# Shaping a nanobody against a bacterial antibiotic biosynthesis monooxygenase

The surface this nanobody covers on its target, a bacterial antibiotic biosynthesis monooxygenase, centres on a strand that offers backbone hydrogen bonds and both charged and nonpolar side chains. Nearby helices and loops add a hydrophobic patch and further positive charges.

Target sequence: MDLIVVLTAKDTGNAAVLRELLATQATLSRKEPGCIRFEIFESQTAPGTFIVVERWQSQEALDVHRKAEAITTVYIPKILPLVERTLHVCTVLPGT

Starting nanobody: QVQLVETGGGLVQPGGSLRLSCTASGFTFGLYAMNWVRQAPGKGLEWLSGIDARVSYTYYADSVKGRFTISRDNAKNTLYLQMNSLQPDDTAVYFCAKEKKPNSFDYGDVGSLIWGQGTQVTVSS

Co-folded model of the target and the binder:
């Protein structure tokens, strides 16, 4: 299961707090069973924009993740209120 | 033309339950996060719950967490709200609401949504 998440701060003044919250979310998520990849990029050209690249072993692992500590204690209560989010459920192109 | 038609409202006693349905047409339902919002008599709009289109993420306002359950059936173009333990202050018009852009979600925001017709829920002894 491949996910690309784009998070755009509603107020670019929150970029510093978002960096800290996203680092915490990444640390917690990488410890979860079935987390294959969880990487976060900050755009150098769009202030307050963060790109999260996730890979989960299965739909079941992703279903567990949505109820896990990273989601319930950091993402939903602390990150989501600060951003507009775009979510892409992806398939890797063959041969890439 | 986006159409969102809510059904399942009505009169219930305190402590009762209702299941709301919202049938969607005029857009690709499975690409959009969906929301429930309500407006109590003489009050502003209150965001209640949201659900992602393709992943099983659900979101709740504190006022309804644990009592309300959002779900969707993309094959039927239908959004649901199961409401349990209803109280008189849950009396409102309940709206199904669509995010304006595909794949986008704005947590807790009511200003970026496209609204349905609404269904009345009345909780009274």
């Amino acid at each position: 299961m491949d996910l690309i998440v784009v998070l755009t701060a509603k107020d670019t003044g929150n970029a510093a707090v978002l960096r800290e919250l996203l680092a915490t979310q990444a640390t917690l998520s990488r410890k979860e069973p079935g987390c294959i990849r969880f990487e976060i990029f900050e755009s150098q050209t769009a202030p307050g924009t963060f790109i999260v690249v996730e890979r989960w072993q299965s739909q079941e692992a992703l279903d567990v993740h949505r109820k896990a500590e990273a989601i319930t204690t950091v993402y939903i209560p602390k990150i989501l209120p600060l951003v507009e989010r775009t979510l892409h459920v992806c398939t890797v192109l063959p041969g890439t | 033309q986006v159409q969102l038609v809510e059904t399942g409202g009505g009169l219930v006693q305190p402590g009762g339950s209702l299941r709301l349905s919202c049938t969607a047409s005029g857009f690709t339902f499975g690409l959009y996060a969906m929301n429930w919002v309500r407006q109590a008599p003489g009050k502003g709009l209150e965001w209640l719950s949201g659900i992602d289109a393709r992943v099983s993420y659900t979101y709740y306002a504190d006022s309804v967490k644990g009592r309300f359950t959002i779900s969707r059936d993309n094959a039927k173009n239908t959004l649901y709200l199961q409401m349990n333990s209803l109280q008189p202050d849950d009396t409102a018009v309940y709206f199904c609401a669509k995010e304006k852009k595909p794949n986008s979600f704005d947590y807790g925001d009511v200003g970026s949504l496209i609204w349905g017709q609404g269904t009345q829920v009345t909780v009274s002894s």

All structures and binding outcomes here come from computed models of the complex, and none is measured. Residues are numbered sequentially along each chain, without an antibody numbering scheme.

Two binder loops make the starting contacts. In CDR2, Asp52 forms a salt bridge with target Arg85, while Val55, Tyr57 and Tyr59 provide packing. In CDR3, Asn103 and Phe105 pair their backbones with the target strand, Asp106 forms a salt bridge with target Lys10, and Tyr107 rests on the target's hydrophobic patch of Ile76, Leu80 and Pro81. Each step mutates the best design so far and is compared with it.

## The hydrophobic patch and CDR2

Following the first step, tyrosine 59 to tryptophan together with tyrosine 107 to tryptophan, the binder is predicted to bind far more weakly. Both tyrosines lie against target Ile76 and Leu80, and Tyr59 also hydrogen bonds to target Arg85. With the tryptophans, the binder cannot be placed reliably. Two larger rings may crowd the patch, though this step cannot separate their effects.

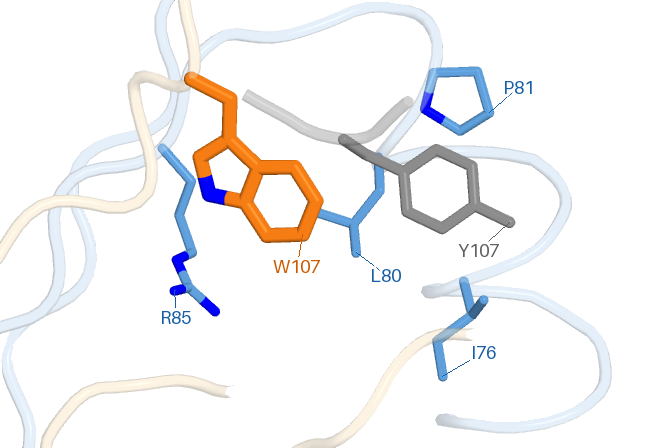
Tyrosine 107 to tryptophan, overlaid on the earlier pose, with the old side chain gray, the new one orange, and target Ile76, Leu80, Pro81 and Arg85 blue. Dashes in these pictures mark polar contacts in a single prediction; only those that persist from model to model count as bonds in the text.

After valine 55 to leucine, the binder shows a predicted gain in affinity over the starting design. Valine touches target Leu87, whereas leucine reaches target Val89. The longer side chain probably fits this nonpolar stretch of the strand better, even though binder Ser56 loses a backbone hydrogen bond to target Arg66. Leu55 is carried forward.

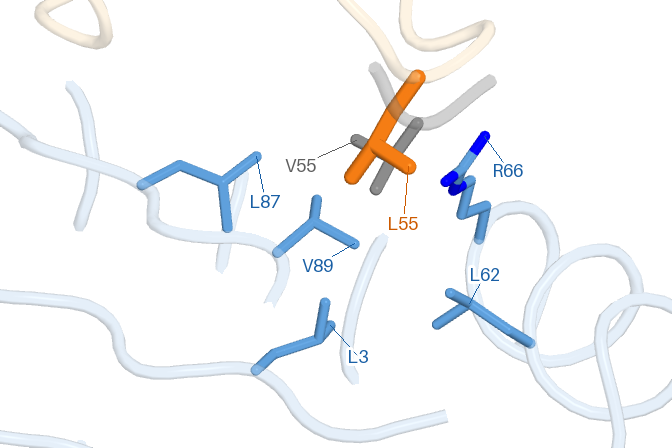
Valine 55 to leucine, among target Leu3, Leu62, Arg66, Leu87 and Val89.

## The strand and the flanking tyrosines

If asparagine 103 is mutated to glycine, the binder is expected to bind about equally well. Its hydrogen bond with target Leu87 joins backbone to backbone and survives removal of the side chain. Binder Arg54 picks up contact with target Val89, and binder Leu55 with target Leu62, without evident benefit. Asn103 stays.

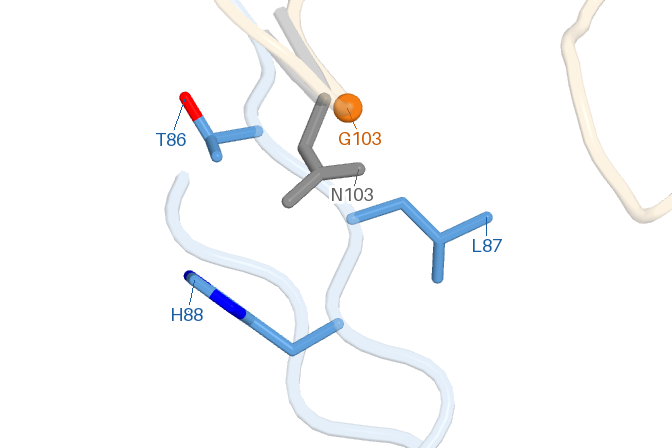
Asparagine 103 to glycine, beside target Thr86, Leu87 and His88.

Following asparagine 103 to valine, modelled binding is far weaker. The backbone bond to target Leu87 can no longer be assessed, because no dependable arrangement of the complex emerges. Since glycine is tolerated, losing the asparagine side chain is an unlikely cause. Valine branches right beside the backbone, which may disturb the shape of this loop.

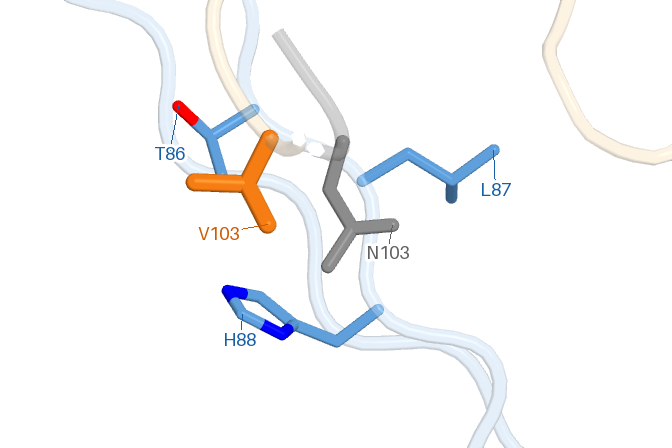
Asparagine 103 to valine, overlaid on the earlier pose near target Thr86, Leu87 and His88.

After tyrosine 57 to histidine and serine 104 to arginine, the binder shows a large loss in computed affinity. Beforehand, Tyr57 leans on target Arg66 and Ser104 hydrogen bonds to target Thr86; afterwards, the binder's position is uncertain. Histidine offers less packing surface and arginine needs much more room than serine, so either could be responsible.

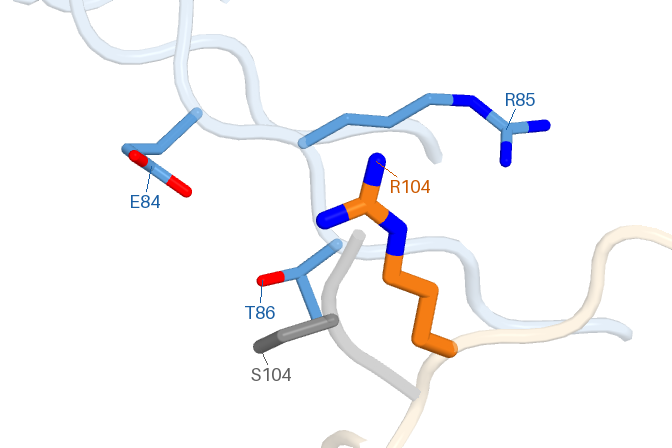
Serine 104 to arginine, with target Glu84, Arg85 and Thr86.

If tyrosine 107 is mutated to tryptophan on its own, the binder is predicted to bind far worse. In the best design so far, Tyr107 covers target Leu80 and Pro81 and makes a backbone hydrogen bond to target Lys10. The variant yields no trustworthy complex. This half of the first step is therefore damaging by itself, perhaps because the double ring is too bulky.

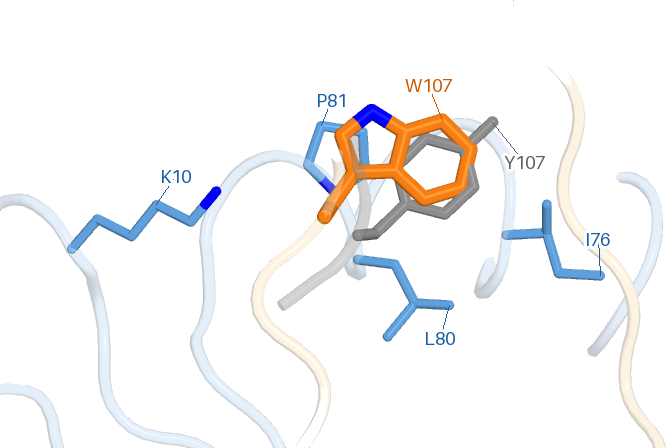
Tyrosine 107 to tryptophan, near target Lys10, Ile76, Leu80 and Pro81.

Following tyrosine 59 to valine, the binder is expected to bind much more weakly. Tyrosine does two jobs here, packing against target Ile76 and Leu80 and hydrogen bonding to target Arg85. The valine model is too uncertain to read contacts from, but so short a side chain probably cannot fill the same space, and it has no hydroxyl.

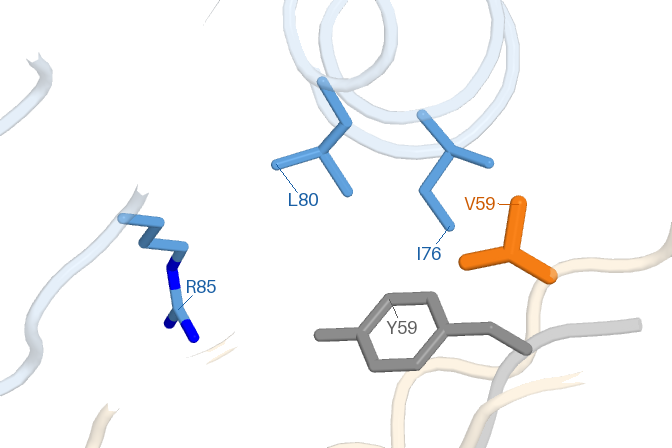
Tyrosine 59 to valine, with target Ile76, Leu80 and Arg85.

## Around target Lys10 and Glu84

After aspartate 106 to histidine, the binder shows a large predicted gain in affinity over the best design so far. Aspartate forms a salt bridge with target Lys10, but also sits against the negatively charged target Glu84. Histidine gives up the bridge and keeps the Glu84 contact. Binder Ser104 switches its hydrogen bond from target Thr86 to Glu84, and binder Arg54 meets target Val89.

Relief of repulsion between two acids is a likely explanation, and a reason to read any salt bridge alongside its neighbours. His106 is carried forward with Leu55.

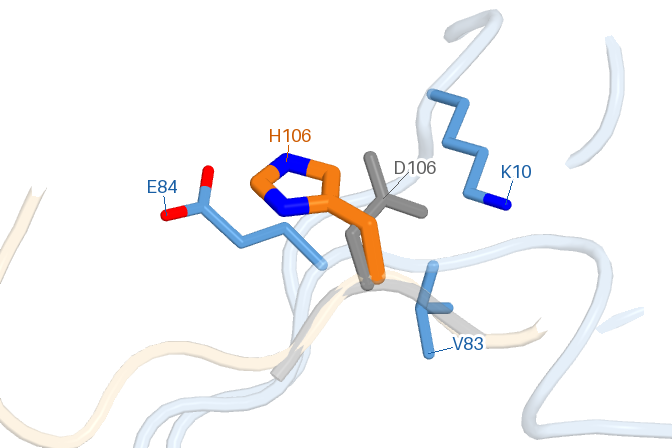
Aspartate 106 to histidine, beside target Lys10, Val83 and Glu84.

If tyrosine 59 to leucine is combined with histidine 106 to tyrosine, modelled binding is far worse. Leu59 touches target Ile76, Leu80 and Pro81 but lacks the hydrogen bond to Arg85. Tyr106 still lies against target Glu84, yet that residue loses its salt bridge with binder Lys101 and its hydrogen bond with binder Ser104. These polar losses may outweigh the packing, though neither mutation can be singled out.

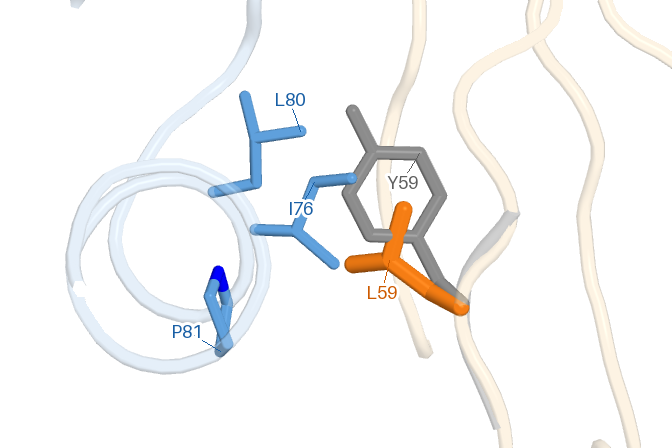
Tyrosine 59 to leucine, with the old binder overlaid on the new pose, near target Ile76, Leu80 and Pro81.

Following histidine 106 to arginine and tyrosine 107 to valine, the binder is predicted to bind far more weakly. Arg106 adds a salt bridge with target Glu84. However, where Tyr107 spans target Ile76, Leu80 and Pro81, valine reaches only Leu80, and binder Tyr59 loses its hydrogen bond to target Arg85. Poorer coverage of the patch plausibly costs more than the new charge pair returns.

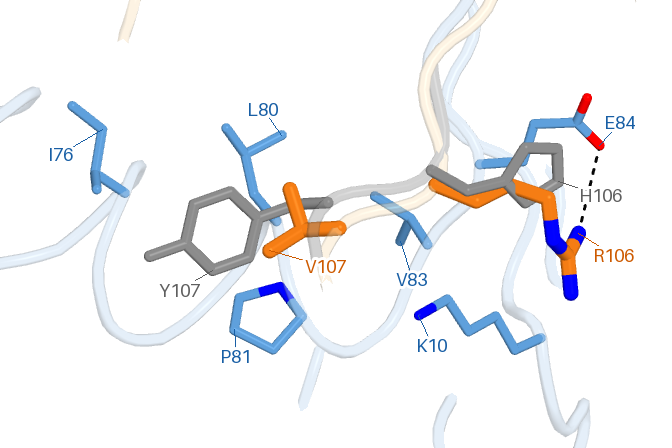
Histidine 106 to arginine and tyrosine 107 to valine, with target Lys10, Ile76, Leu80, Pro81 and Glu84.

## Along the strand and across to target Arg66

After phenylalanine 105 to leucine, the binder shows a loss in computed affinity. Leucine keeps both the backbone hydrogen bond and the packing with target Arg85, and it also touches target Leu80. The contacts do not explain the decline, and Phe105 stays.

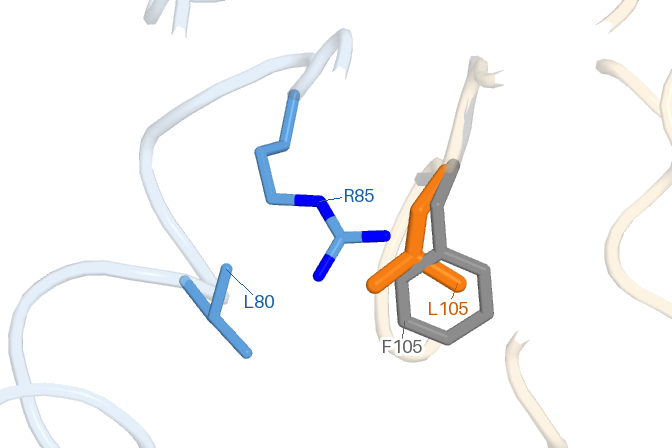
Phenylalanine 105 to leucine, beside target Leu80 and Arg85.

If aspartate 52 to glutamate is paired with serine 104 to histidine, the binder is expected to bind worse. Glu52 keeps the salt bridge with target Arg85 and adds one with Arg66, while His104 keeps the hydrogen bond to target Glu84 and adds packing. Other hydrogen bonds appear too, but binder Tyr59 loses its link to target Arg85, and binder Lys101 its bridge to target Glu84. The larger side chains may displace interactions worth more than those they add.

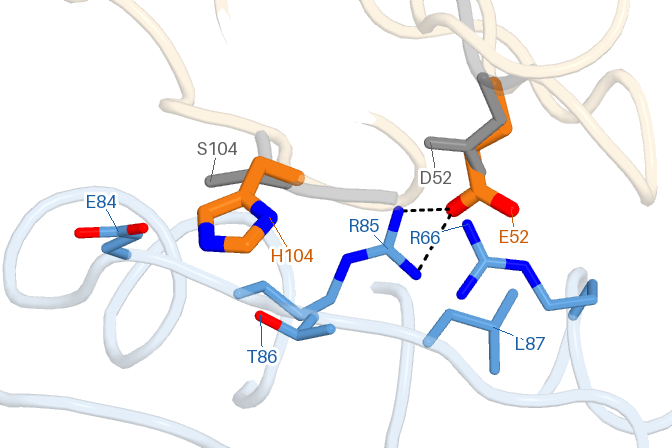
Aspartate 52 to glutamate and serine 104 to histidine, with target Arg66, Glu84, Arg85 and Thr86.

Following asparagine 103 to phenylalanine, the binder is predicted to bind about as strongly as before. The backbone bond with target Leu87 persists and the ring finds no new contact, so the mutation is not kept. Size alone therefore seems unlikely to explain the valine result.

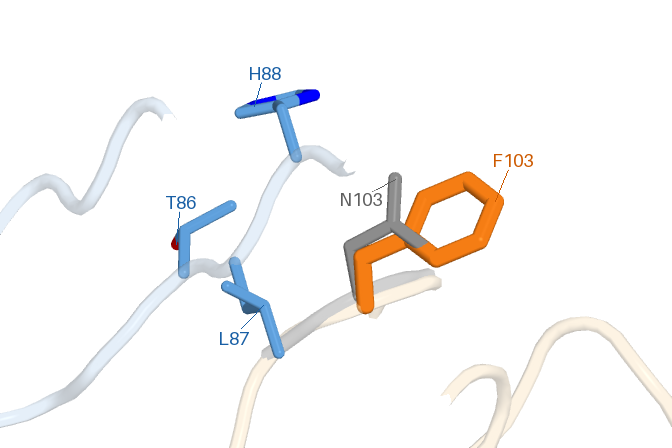
Asparagine 103 to phenylalanine, near target Thr86, Leu87 and His88.

After tyrosine 57 to serine and aspartate 109 to glutamine, modelled affinity falls below that of the best design so far. Ser57 replaces packing against target Arg66 with a hydrogen bond. Gln109 still touches target Lys10 but cannot form aspartate's salt bridge, and binder Tyr107 loses its backbone bond to that lysine. The missing ring, the missing charge or both could matter.

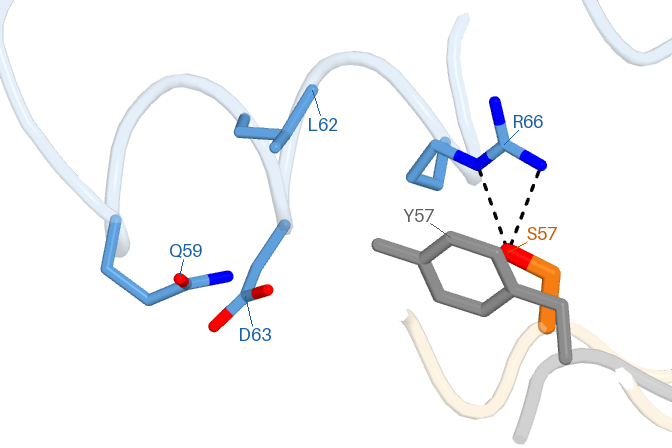
Tyrosine 57 to serine, among target Gln59, Leu62, Asp63 and Arg66.

If asparagine 103 is mutated to histidine, the binder is expected to bind about equally well. Histidine preserves the backbone bond with target Leu87 and rests against target His88, while binder Tyr59 gains a hydrogen bond to target Arg66. These additions bring no clear advantage, and Asn103 remains.

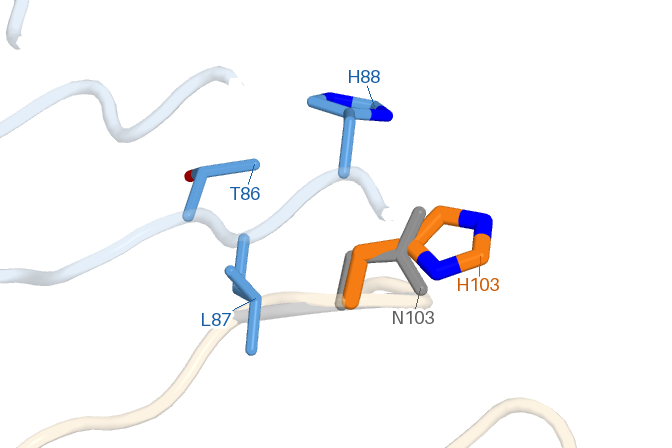
Asparagine 103 to histidine, with target Thr86, Leu87 and His88.

Following serine 104 to proline, predicted binding is far weaker. Serine hydrogen bonds to target Glu84 and sits between the two binder residues that pair with the strand. The proline variant has no reliable placement. Proline removes the hydroxyl and restricts the backbone, so it may upset the pairing on either side.

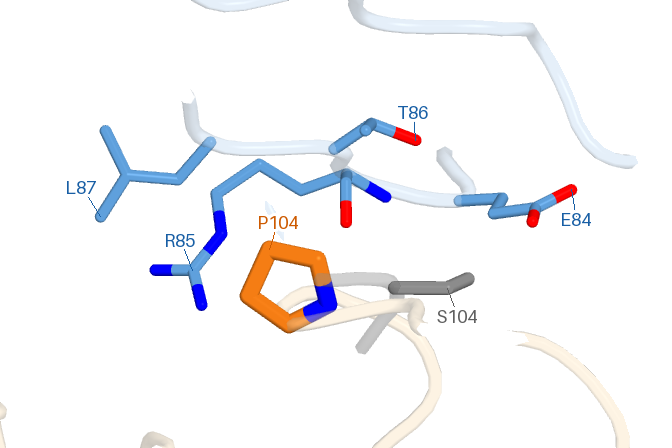
Serine 104 to proline, overlaid on the earlier pose beside target Glu84, Arg85, Thr86 and Leu87.

After tyrosine 57 to leucine, the binder shows a predicted loss in affinity. Both residues contact target Arg66, so there is no change of partner to explain it. A flat aromatic ring may simply lie against arginine more favorably than a branched aliphatic side chain does.

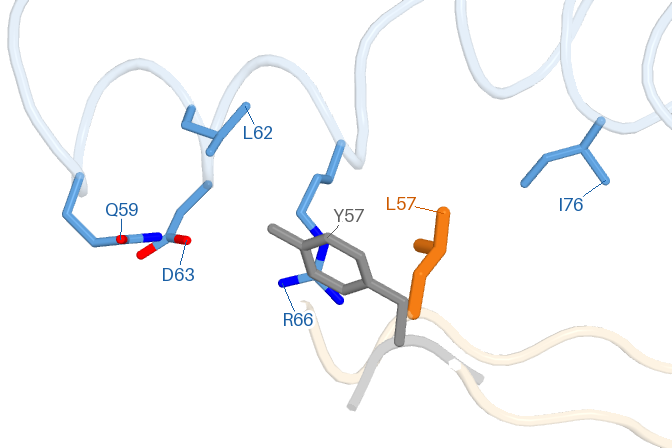
Tyrosine 57 to leucine, near target Gln59, Leu62, Asp63, Arg66 and Ile76.

## Both ends of the strand

If arginine 54 to proline is combined with histidine 106 to arginine, the binder is predicted to bind better. Pro54 rests on target Leu87, where Arg54 touches Val89. Arg106 keeps histidine's contact with target Glu84, adds a salt bridge to it and reaches target Lys10. Binder Tyr59 also gains a hydrogen bond to target Arg66, and packing against target Arg85 passes from binder Phe105 to Asp52.

Both mutations are carried forward. Charge pairing is an attractive explanation, but neither mutation is tested alone. The contrast with the earlier Arg106 variant does suggest that Val107 is the liability in that pair.

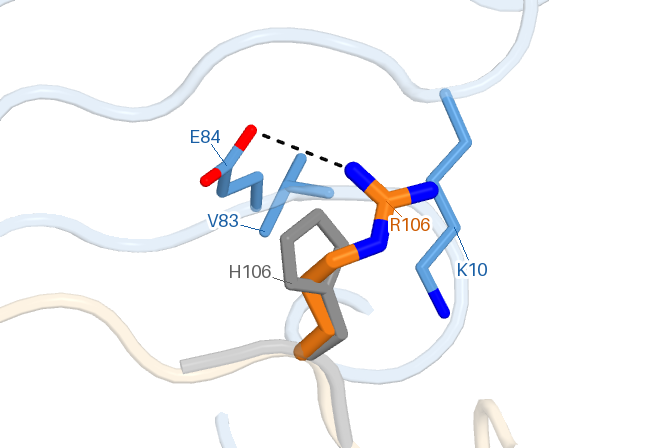
Histidine 106 to arginine, beside target Lys10, Val83 and Glu84.

Following serine 104 to glutamate, the binder is expected to bind more weakly. A hydrogen bond to target Glu84 gives way to a negative charge close to that acid, and binder Lys101 loses its salt bridge there. Repulsion is the likely cause, and a new contact between binder Pro54 and target Val89 does not make up for it. Ser104 stays.

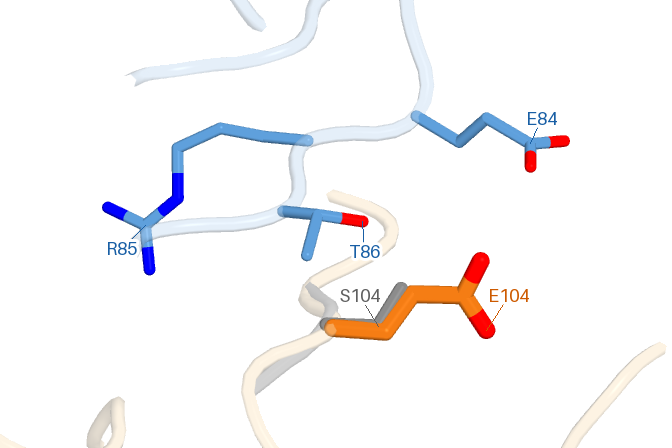
Serine 104 to glutamate, with target Glu84, Arg85 and Thr86.

## The whole interface

The best design overall carries arginine 54 to proline, valine 55 to leucine and aspartate 106 to arginine. Its interface is modelled with confidence, and it is predicted to bind far better than the start.

Final nanobody: QVQLVETGGGLVQPGGSLRLSCTASGFTFGLYAMNWVRQAPGKGLEWLSGIDAPLSYTYYADSVKGRFTISRDNAKNTLYLQMNSLQPDDTAVYFCAKEKKPNSFRYGDVGSLIWGQGTQVTVSS

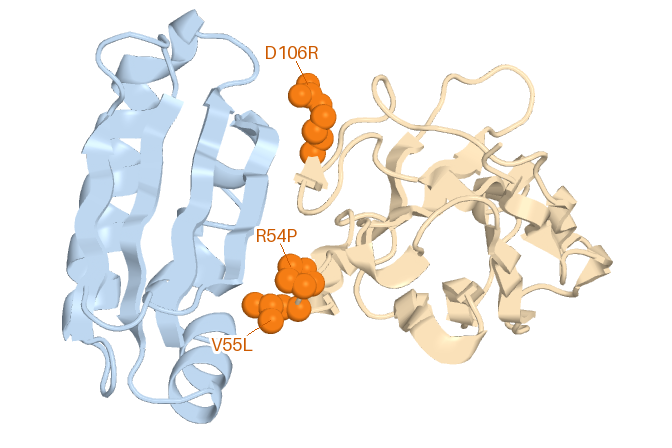
The final complex, with the target pale blue, the binder pale orange and the side chains that differ from the start as orange spheres.

The predictions favor a binder that pairs its backbone with target Leu87 and Arg85 through positions 103 and 105. Position 103 accepts asparagine, glycine, phenylalanine or histidine, while 105 prefers phenylalanine to leucine. Around target Glu84, they favor hydrogen bond donors and positive charge: binder Lys101, a small serine at 104, and histidine or arginine at 106.

Across the rest of the site, they favor binder tyrosines at 59 and 107 on the hydrophobic patch, and another at 57 against target Arg66. Nonpolar Leu55, accompanied by Pro54 in the best design, suits target Leu87 and Val89, while binder Asp52 retains its salt bridge with target Arg85.

The models argue against acidic side chains at binder positions 104 and 106, valine at 103, proline at 104, tryptophan at 107, and trading the interface tyrosines for smaller side chains.